The target is the bacterial molybdopterin synthase sulfur carrier subunit.

Target sequence: MFNVTVEYFASLREQSGVDQEQVQVRARNYLELYRELQSKHGFDLDAAHVQVAVNDEFTLMSHPVQEGVRVVFIPPIAGG

Starting nanobody, numbered sequentially along its chain: EVQLVESGGGLVQAGGSLRLSCVASGIDISKHIIAWYRQPPGNERDWVATIVRKITLEADSVKGRFTVSRDNAKNTLYLQMNSLEPEDTATYYCWDFDEDIWGQGTLVTVSS

Predicted starting complex, target first:
Amino acid sequence: MFNVTVEYFASLREQSGVDQEQVQVRARNYLELYRELQSKHGFDLDAAHVQVAVNDEFTLMSHPVQEGVRVVFIPPIAGG
Amino acid sequence: EVQLVESGGGLVQAGGSLRLSCVASGIDISKHIIAWYRQPPGNERDWVATIVRKITLEADSVKGRFTVSRDNAKNTLYLQMNSLEPEDTATYYCWDFDEDIWGQGTLVTVSS
Repeated sequence: MFNVTVEYFASLREQSGVDQEQVQVRARNYLELYRELQSKHGFDLDAAHVQVAVNDEFTLMSHPVQEGVRVVFIPPIAGG
Repeated sequence: EVQLVESGGGLVQAGGSLRLSCVASGIDISKHIIAWYRQPPGNERDWVATIVRKITLEADSVKGRFTVSRDNAKNTLYLQMNSLEPEDTATYYCWDFDEDIWGQGTLVTVSS
């Protein structure tokens, strides 16, 4: 179990209805975390089009979840 | 109503610098994805730089020369443009990804 803070932007903020939330999760990596939150909130964005930043650094979706981190899922934007 | 107002454009010689501002109202810019785009004369809008929380991204063509930053107290996004080249001539826009709202743009002209 990991305690993480997830901050939401754009459609993710709209679809979750919150700016951020603290969650306790068993997800092994950020892809699994995204999919769990996607199921919970009904996110329309496909995980394949989402990037993740952990403690304000770009991180692979396959990276293991870490305790106490701040997670931001970034929708596709032109460039980068 | 959400509004973005760009300023700071002008005529500058190649090699010079400008700082653009984008003042937002109706939103807290620290909670939005805000980006700079530019439209060269006769061309499509091109992405320049984006900020998400504290993460910044810049297009390869401007990397090392342009820096995006934000002043949350003033609800303002900045684009510091250094080592300007004639190819940087464009109308520069800020864009709120969350609201899909564009500013009016500010013209930058770089003379040789």

All structures here are modelled, and every effect on binding is a prediction rather than a measurement.

## Candidate 1: Asp98Asn

Asp98, in the binder's CDR3, forms a salt bridge with target Arg13 and a hydrogen bond to the backbone of target Ala10. Bearing Asp98Asn, the binder is predicted to bind less strongly. Asparagine is similar in size but neutral, and it keeps neither bond, so the charge probably matters. The starting design remains the running best.

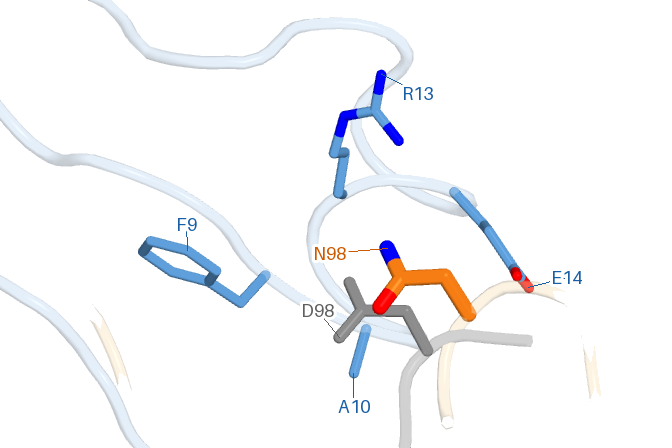
Asp98Asn beside target Ala10 and Arg13, with the old side chain gray, the new one orange and target residues blue. Here and below, any dashes link polar atoms that lie close in one sampled model; the text goes by what most predictions agree on, which may be fewer bonds.

## Candidate 2: Thr50Ile, Val52Tyr and Leu57His

In CDR2, Thr50 rests against target Ile77, Val52 against target Phe9 and Ile74, and Leu57 against target Phe58. Together, these swaps sharply decrease the predicted affinity, and all are dropped. The model cannot place this binder reliably. Crowding or added polarity on a greasy surface could be responsible, but no single swap can be blamed.

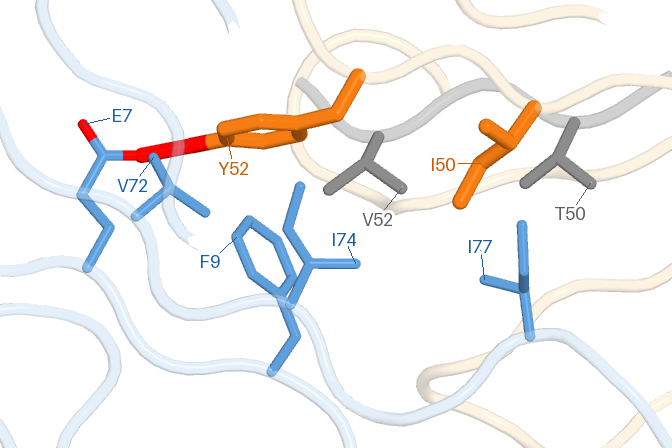
Val52Tyr and Thr50Ile with target Phe9, Ile74 and Ile77.

## Candidate 3: Leu57Met

This swap changes only the binder leucine that leans on target Phe58. The Leu57Met variant is expected to bind more tightly and becomes the running best. Met57 keeps Phe58 and also reaches target Ile77, although binder Trp47 loses touch with target Ala78. A longer, flexible side chain seems well suited to spanning the two hydrophobic residues.

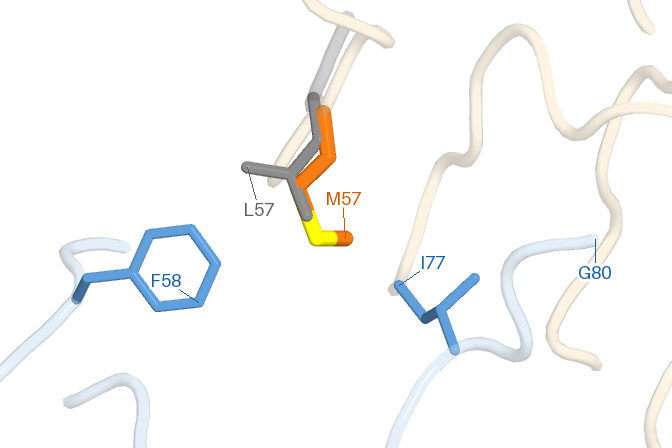
Leu57Met with target Phe58 and Ile77.

## Candidate 4: Phe97Tyr

The ring of Phe97, in CDR3, lies against target Ala10 and Pro75. In the model, the Phe97Tyr variant associates about as readily as the running best. Tyrosine preserves those contacts and adds a hydrogen bond to the backbone of target Pro76, which may only repay the cost of taking its hydroxyl out of water. The swap is not kept.

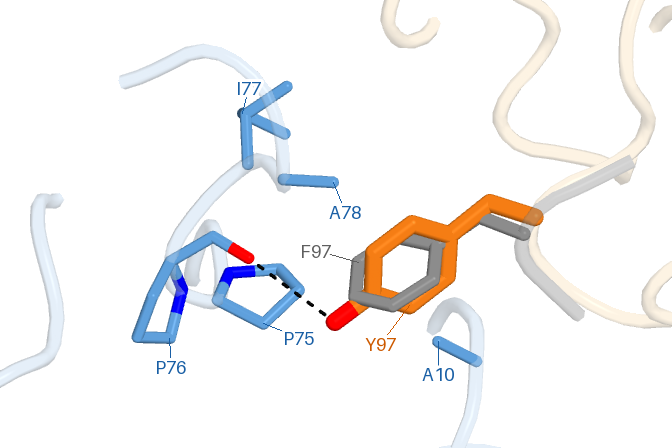
Phe97Tyr near target Ala10, Pro75 and Pro76.

## Candidate 5: His32Trp

Consider His32Trp, which replaces a CDR1 residue hydrogen-bonded to target Arg13. Relative to the running best, predicted affinity is lowered. Tryptophan only grazes Arg13, and a new hydrogen bond from binder Tyr37 to the backbone of target Ile77 apparently fails to compensate. His32 stays.

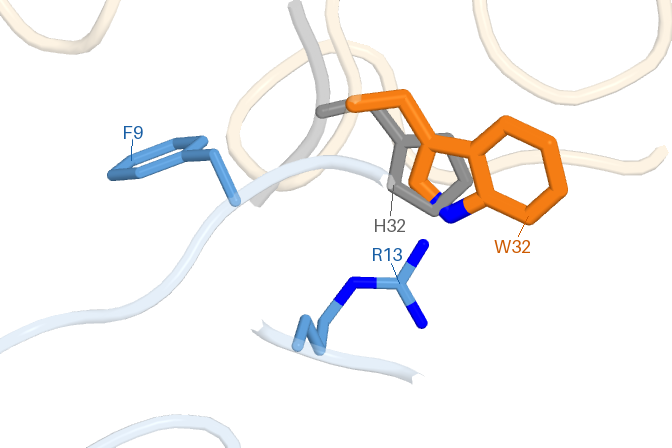
His32Trp with target Phe9 and Arg13.

## Candidate 6: Asp98Leu

Here a hydrophobic side chain replaces the binder aspartate that bonds to target Ala10 and Arg13. The predicted outcome is a loss of affinity, so Asp98 stays. Leucine touches target Ala10 and Glu14 but can make neither of aspartate's bonds. As with asparagine, the missing carboxylate is the likely cause.

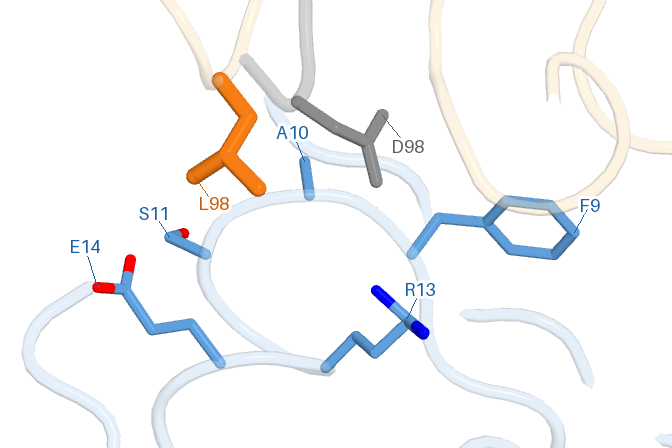
Asp98Leu among target Ala10, Arg13 and Glu14.

## Candidate 7: Arg53Gly, Ile55Val and Phe97Tyr

Binder Arg53 forms salt bridges with target Glu7 and Asp56 and touches target Phe9, but sits near the like charge of target Arg70. Binder Ile55 meets target Ala53, Asp56 and Phe58, while binder Phe97 meets target Ala10 and Pro75. Bearing all three swaps, the binder is predicted to bind more strongly and becomes the running best.

Gly53 only brushes Phe9, Val55 retains isoleucine's partners, and Tyr97 again bonds to the target's Pro76 backbone. Since Phe97Tyr alone made little difference, the CDR2 swaps are the likelier source. Relief from repulsion by Arg70 may outweigh the lost salt bridges.

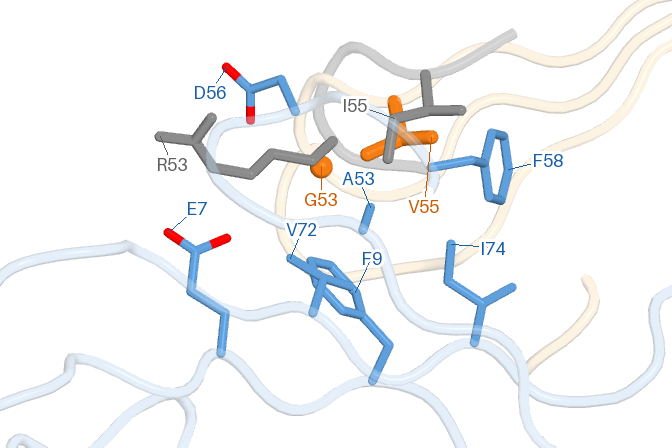
Ile55Val and Arg53Gly with target Glu7, Phe9, Asp56 and Phe58.

## Candidate 8: Lys31Glu, Thr50Tyr and Lys54Ile

Binder Lys31 makes a salt bridge with target Asp19, binder Thr50 contacts target Ile77, and binder Lys54 lies along target Asp56. These changes greatly decrease the computed affinity and are discarded. Glu31 puts a negative charge beside Asp19, a plausible penalty. Tyr50 reaches target Phe58 as well as Ile77 while binder Met57 loses Ile77, suggesting competition for space. Ile54 still touches Asp56, and the three effects cannot be separated.

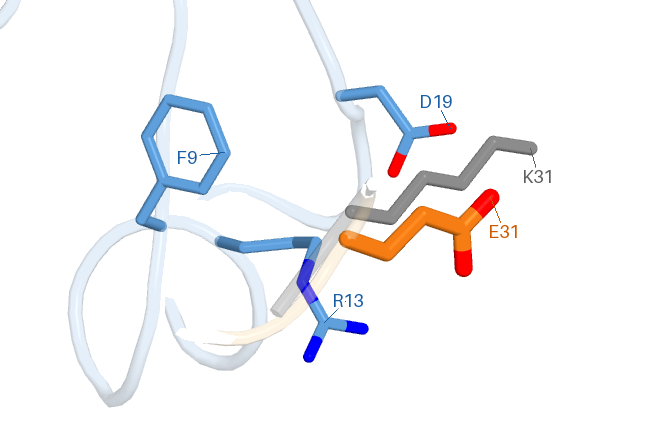
Lys31Glu near target Arg13 and Asp19.

## Candidate 9: Val52Ala

Binder Val52 sits against target Phe9 and Ile74. Taken alone, Val52Ala is expected to bind less tightly than the running best. Alanine loses Ile74 and scarcely reaches Phe9, though binder Val55 picks up target Val72. The smaller side chain probably leaves a hydrophobic space underfilled, and valine is retained.

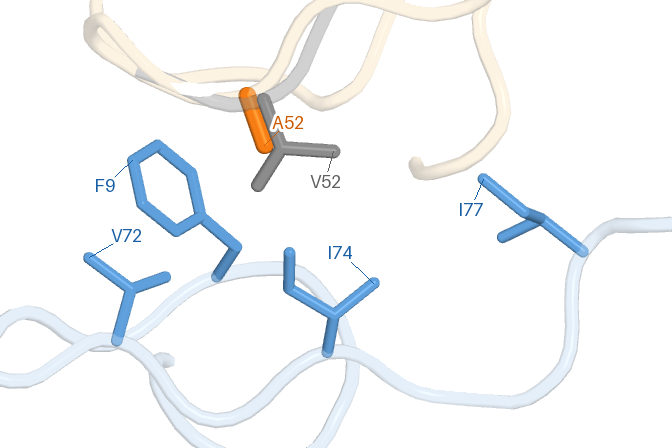
Val52Ala with target Phe9, Val72 and Ile74.

## Candidate 10: His32Trp, Lys54Arg and Trp95Tyr

In the running best, His32 lightly touches target Phe9 and Arg13, Lys54 contacts target Asp56, and Trp95 skims the target's tail from Ala78 to Gly80. The triple variant is modelled to associate less readily and is set aside. Trp32 leans on Arg13, and Tyr95 has no lasting contact. Arg54 gains a salt bridge with Asp56 but approaches the positive target Arg70. That repulsion may contribute, as may His32Trp, which was unfavorable alone.

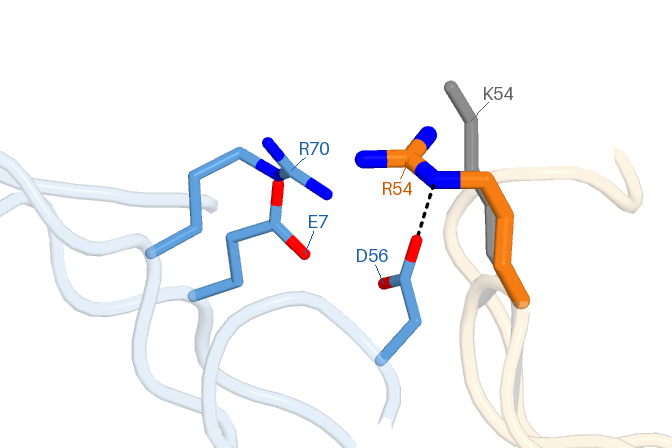
Lys54Arg with target Glu7, Asp56 and Arg70.

## Candidate 11: Ile33Arg

Consider Ile33Arg, at a CDR1 position nestled against target Phe9 and Pro75. Predicted affinity is lowered drastically, and the running best is unchanged. No dependable binding arrangement emerges, so there are no new contacts to inspect. Burying a charge among nonpolar side chains is usually costly and is a likely explanation.

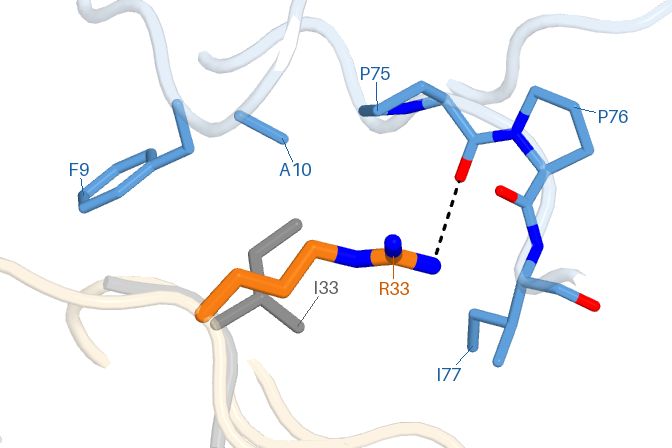
Ile33Arg with target Phe9 and Pro75.

## Candidate 12: Lys31Met, Ile34Ala and Val55Leu

Binder Lys31 pairs with target Asp19, binder Ile34 has no steady partner on the target, and binder Val55 touches target Ala53, Asp56 and Phe58. The prediction is a large loss of affinity, and none of the swaps is kept. Met31 still touches Asp19 but cannot form the salt bridge, and Leu55 loses Asp56. Ala34 makes no target contact, though shrinking this residue might loosen the nanobody's own core. Any of these could contribute.

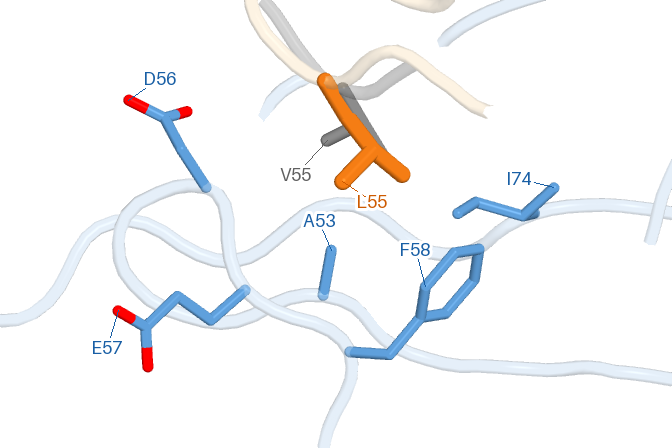
Val55Leu with target Ala53, Asp56 and Phe58.

## Candidate 13: Ser30Glu

Ser30, in CDR1, has only a glancing contact with target Phe9. Bearing Ser30Glu, the binder is predicted to bind with about the same strength. Glutamate is just as peripheral, which probably explains the tolerance, although binder His32 regains its hydrogen bond to target Arg13. The running best keeps serine.

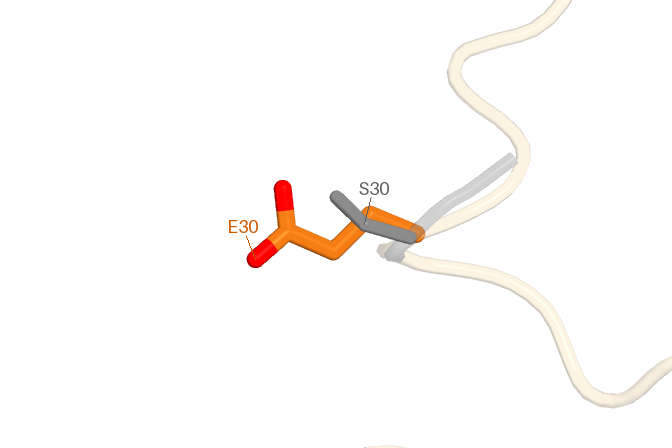
Ser30Glu, with no target residue close enough to be drawn.

## Candidate 14: Ile33Trp

The largest side chain now replaces the binder isoleucine beside target Phe9 and Pro75. This change steeply decreases the predicted affinity and is not adopted. Tryptophan keeps both partners and adds target Ala10, Leu12 and Leu45, but binder Lys31 shifts its contacts and binder Thr50 loses target Ile77. The bulky ring may be wedging into the target, a reminder that more contact need not mean a better fit.

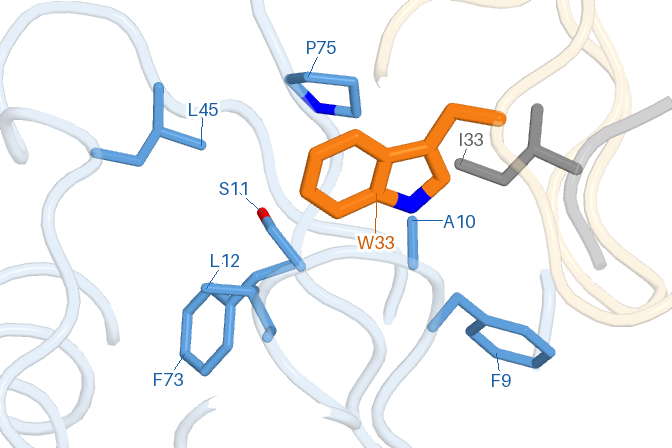
Ile33Trp among target Phe9, Ala10, Leu12, Leu45 and Pro75.

## Candidate 15: His32Val, Val55Asn and Tyr97Leu

Binder His32 skims target Phe9 and Arg13, and binder Val55 meets target Ala53, Asp56 and Phe58. Binder Tyr97 covers target Ala10 and Pro75 and bonds to the Pro76 backbone. This variant is expected to bind far less tightly than the running best and is dropped. Its placement on the target is too uncertain to read contacts from. A polar amide beside Phe58 or the loss of tyrosine's ring could each be costly.

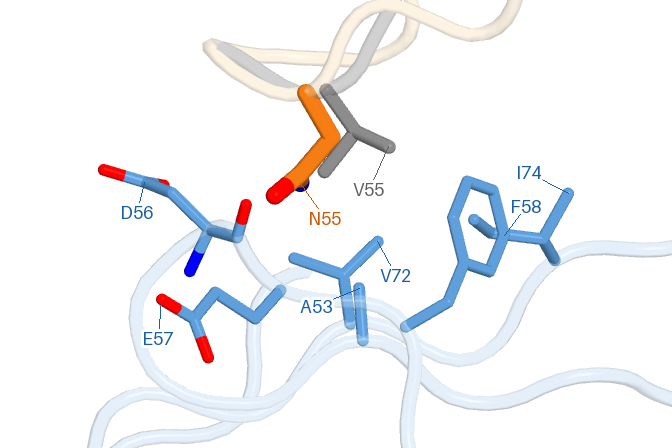
Val55Asn with target Ala53, Asp56 and Phe58.

## Candidate 16: Ile33Met

An unbranched side chain replaces binder Ile33 against target Phe9 and Pro75. The Ile33Met variant is modelled to associate more readily and becomes the running best.

Methionine keeps the same partners while its neighbors adjust. Binder His32 bonds to target Arg13, binder Trp47 meets target Ile77, and binder Tyr97 bonds to the Ile77 backbone. Meanwhile, binder Thr50 loses Ile77 and binder Lys31 gives up its backbone bond to Arg13. Uncharged unlike arginine and slimmer than tryptophan, methionine may let the surfaces settle together better.

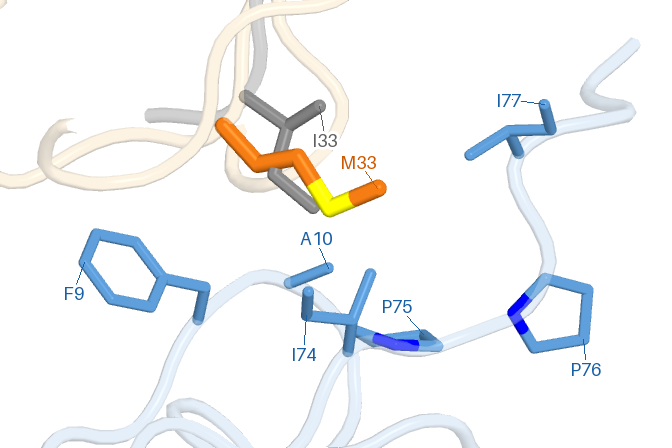
Ile33Met with target Phe9, Pro75 and Ile77.

## Candidate 17: Ile34Leu, Gly53Ala and Asp100Lys

Consider swaps at binder Gly53, which just brushes target Phe9, and at binder Ile34 and Asp100, which lack steady target contacts. Predicted affinity is raised, and all three are carried forward. The methyl group of binder Ala53 rests on Phe9, and Lys100 forms a salt bridge with target Glu14, while Leu34 stays out of contact. Both new interactions plausibly help, though neither is tested separately.

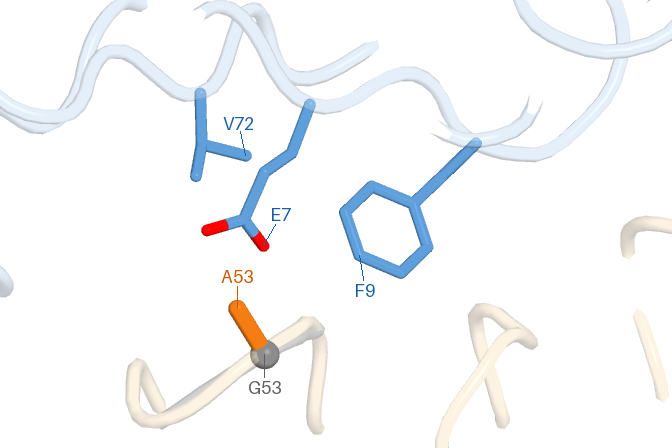
Gly53Ala with target Glu7, Phe9 and Val72.

## The resulting design

Candidate 17 is the best overall, with a confidently modelled interface and far stronger predicted binding than the starting design. It carries Ile33Met, Ile34Leu, Arg53Ala, Ile55Val, Leu57Met, Phe97Tyr and Asp100Lys.

Final sequence: EVQLVESGGGLVQAGGSLRLSCVASGIDISKHMLAWYRQPPGNERDWVATIVAKVTMEADSVKGRFTVSRDNAKNTLYLQMNSLEPEDTATYYCWDYDEKIWGQGTLVTVSS

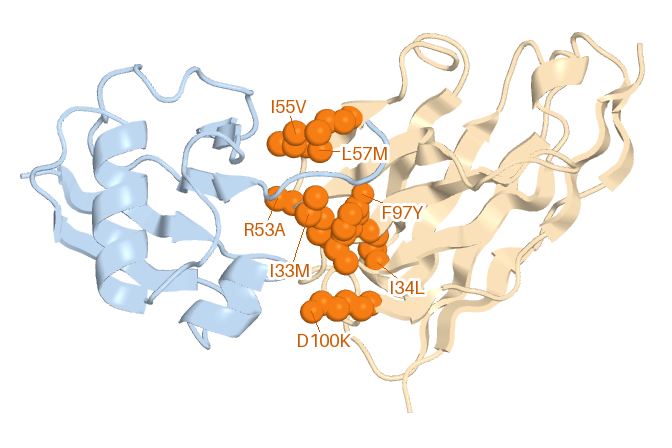
The whole final complex, with the target pale blue, the binder pale orange and side chains that differ from the start as orange spheres.

## What this target wants

The predictions favor well-fitted hydrophobic side chains over the target's Phe9, Phe58, Ile74, Pro75 and Ile77. On the binder, that means flexible methionines at 33 and 57, valine at 52 and, on the evidence of combined swaps, small residues at 53 and 55. Either phenylalanine or tyrosine serves at 97.

Around that patch, they favor complementary charges: binder Asp98 for target Arg13, binder Lys31 for target Asp19 and binder Lys100 for target Glu14. Asp98 has the clearest support, since the other two positions change only alongside other swaps. Histidine at binder position 32 offers Arg13 a hydrogen bond.

The predictions argue against arginine or tryptophan at binder position 33, tryptophan at 32, shrinking Val52 and neutralizing Asp98. More tentatively, they discourage placing like charges beside target Asp19 or Arg70.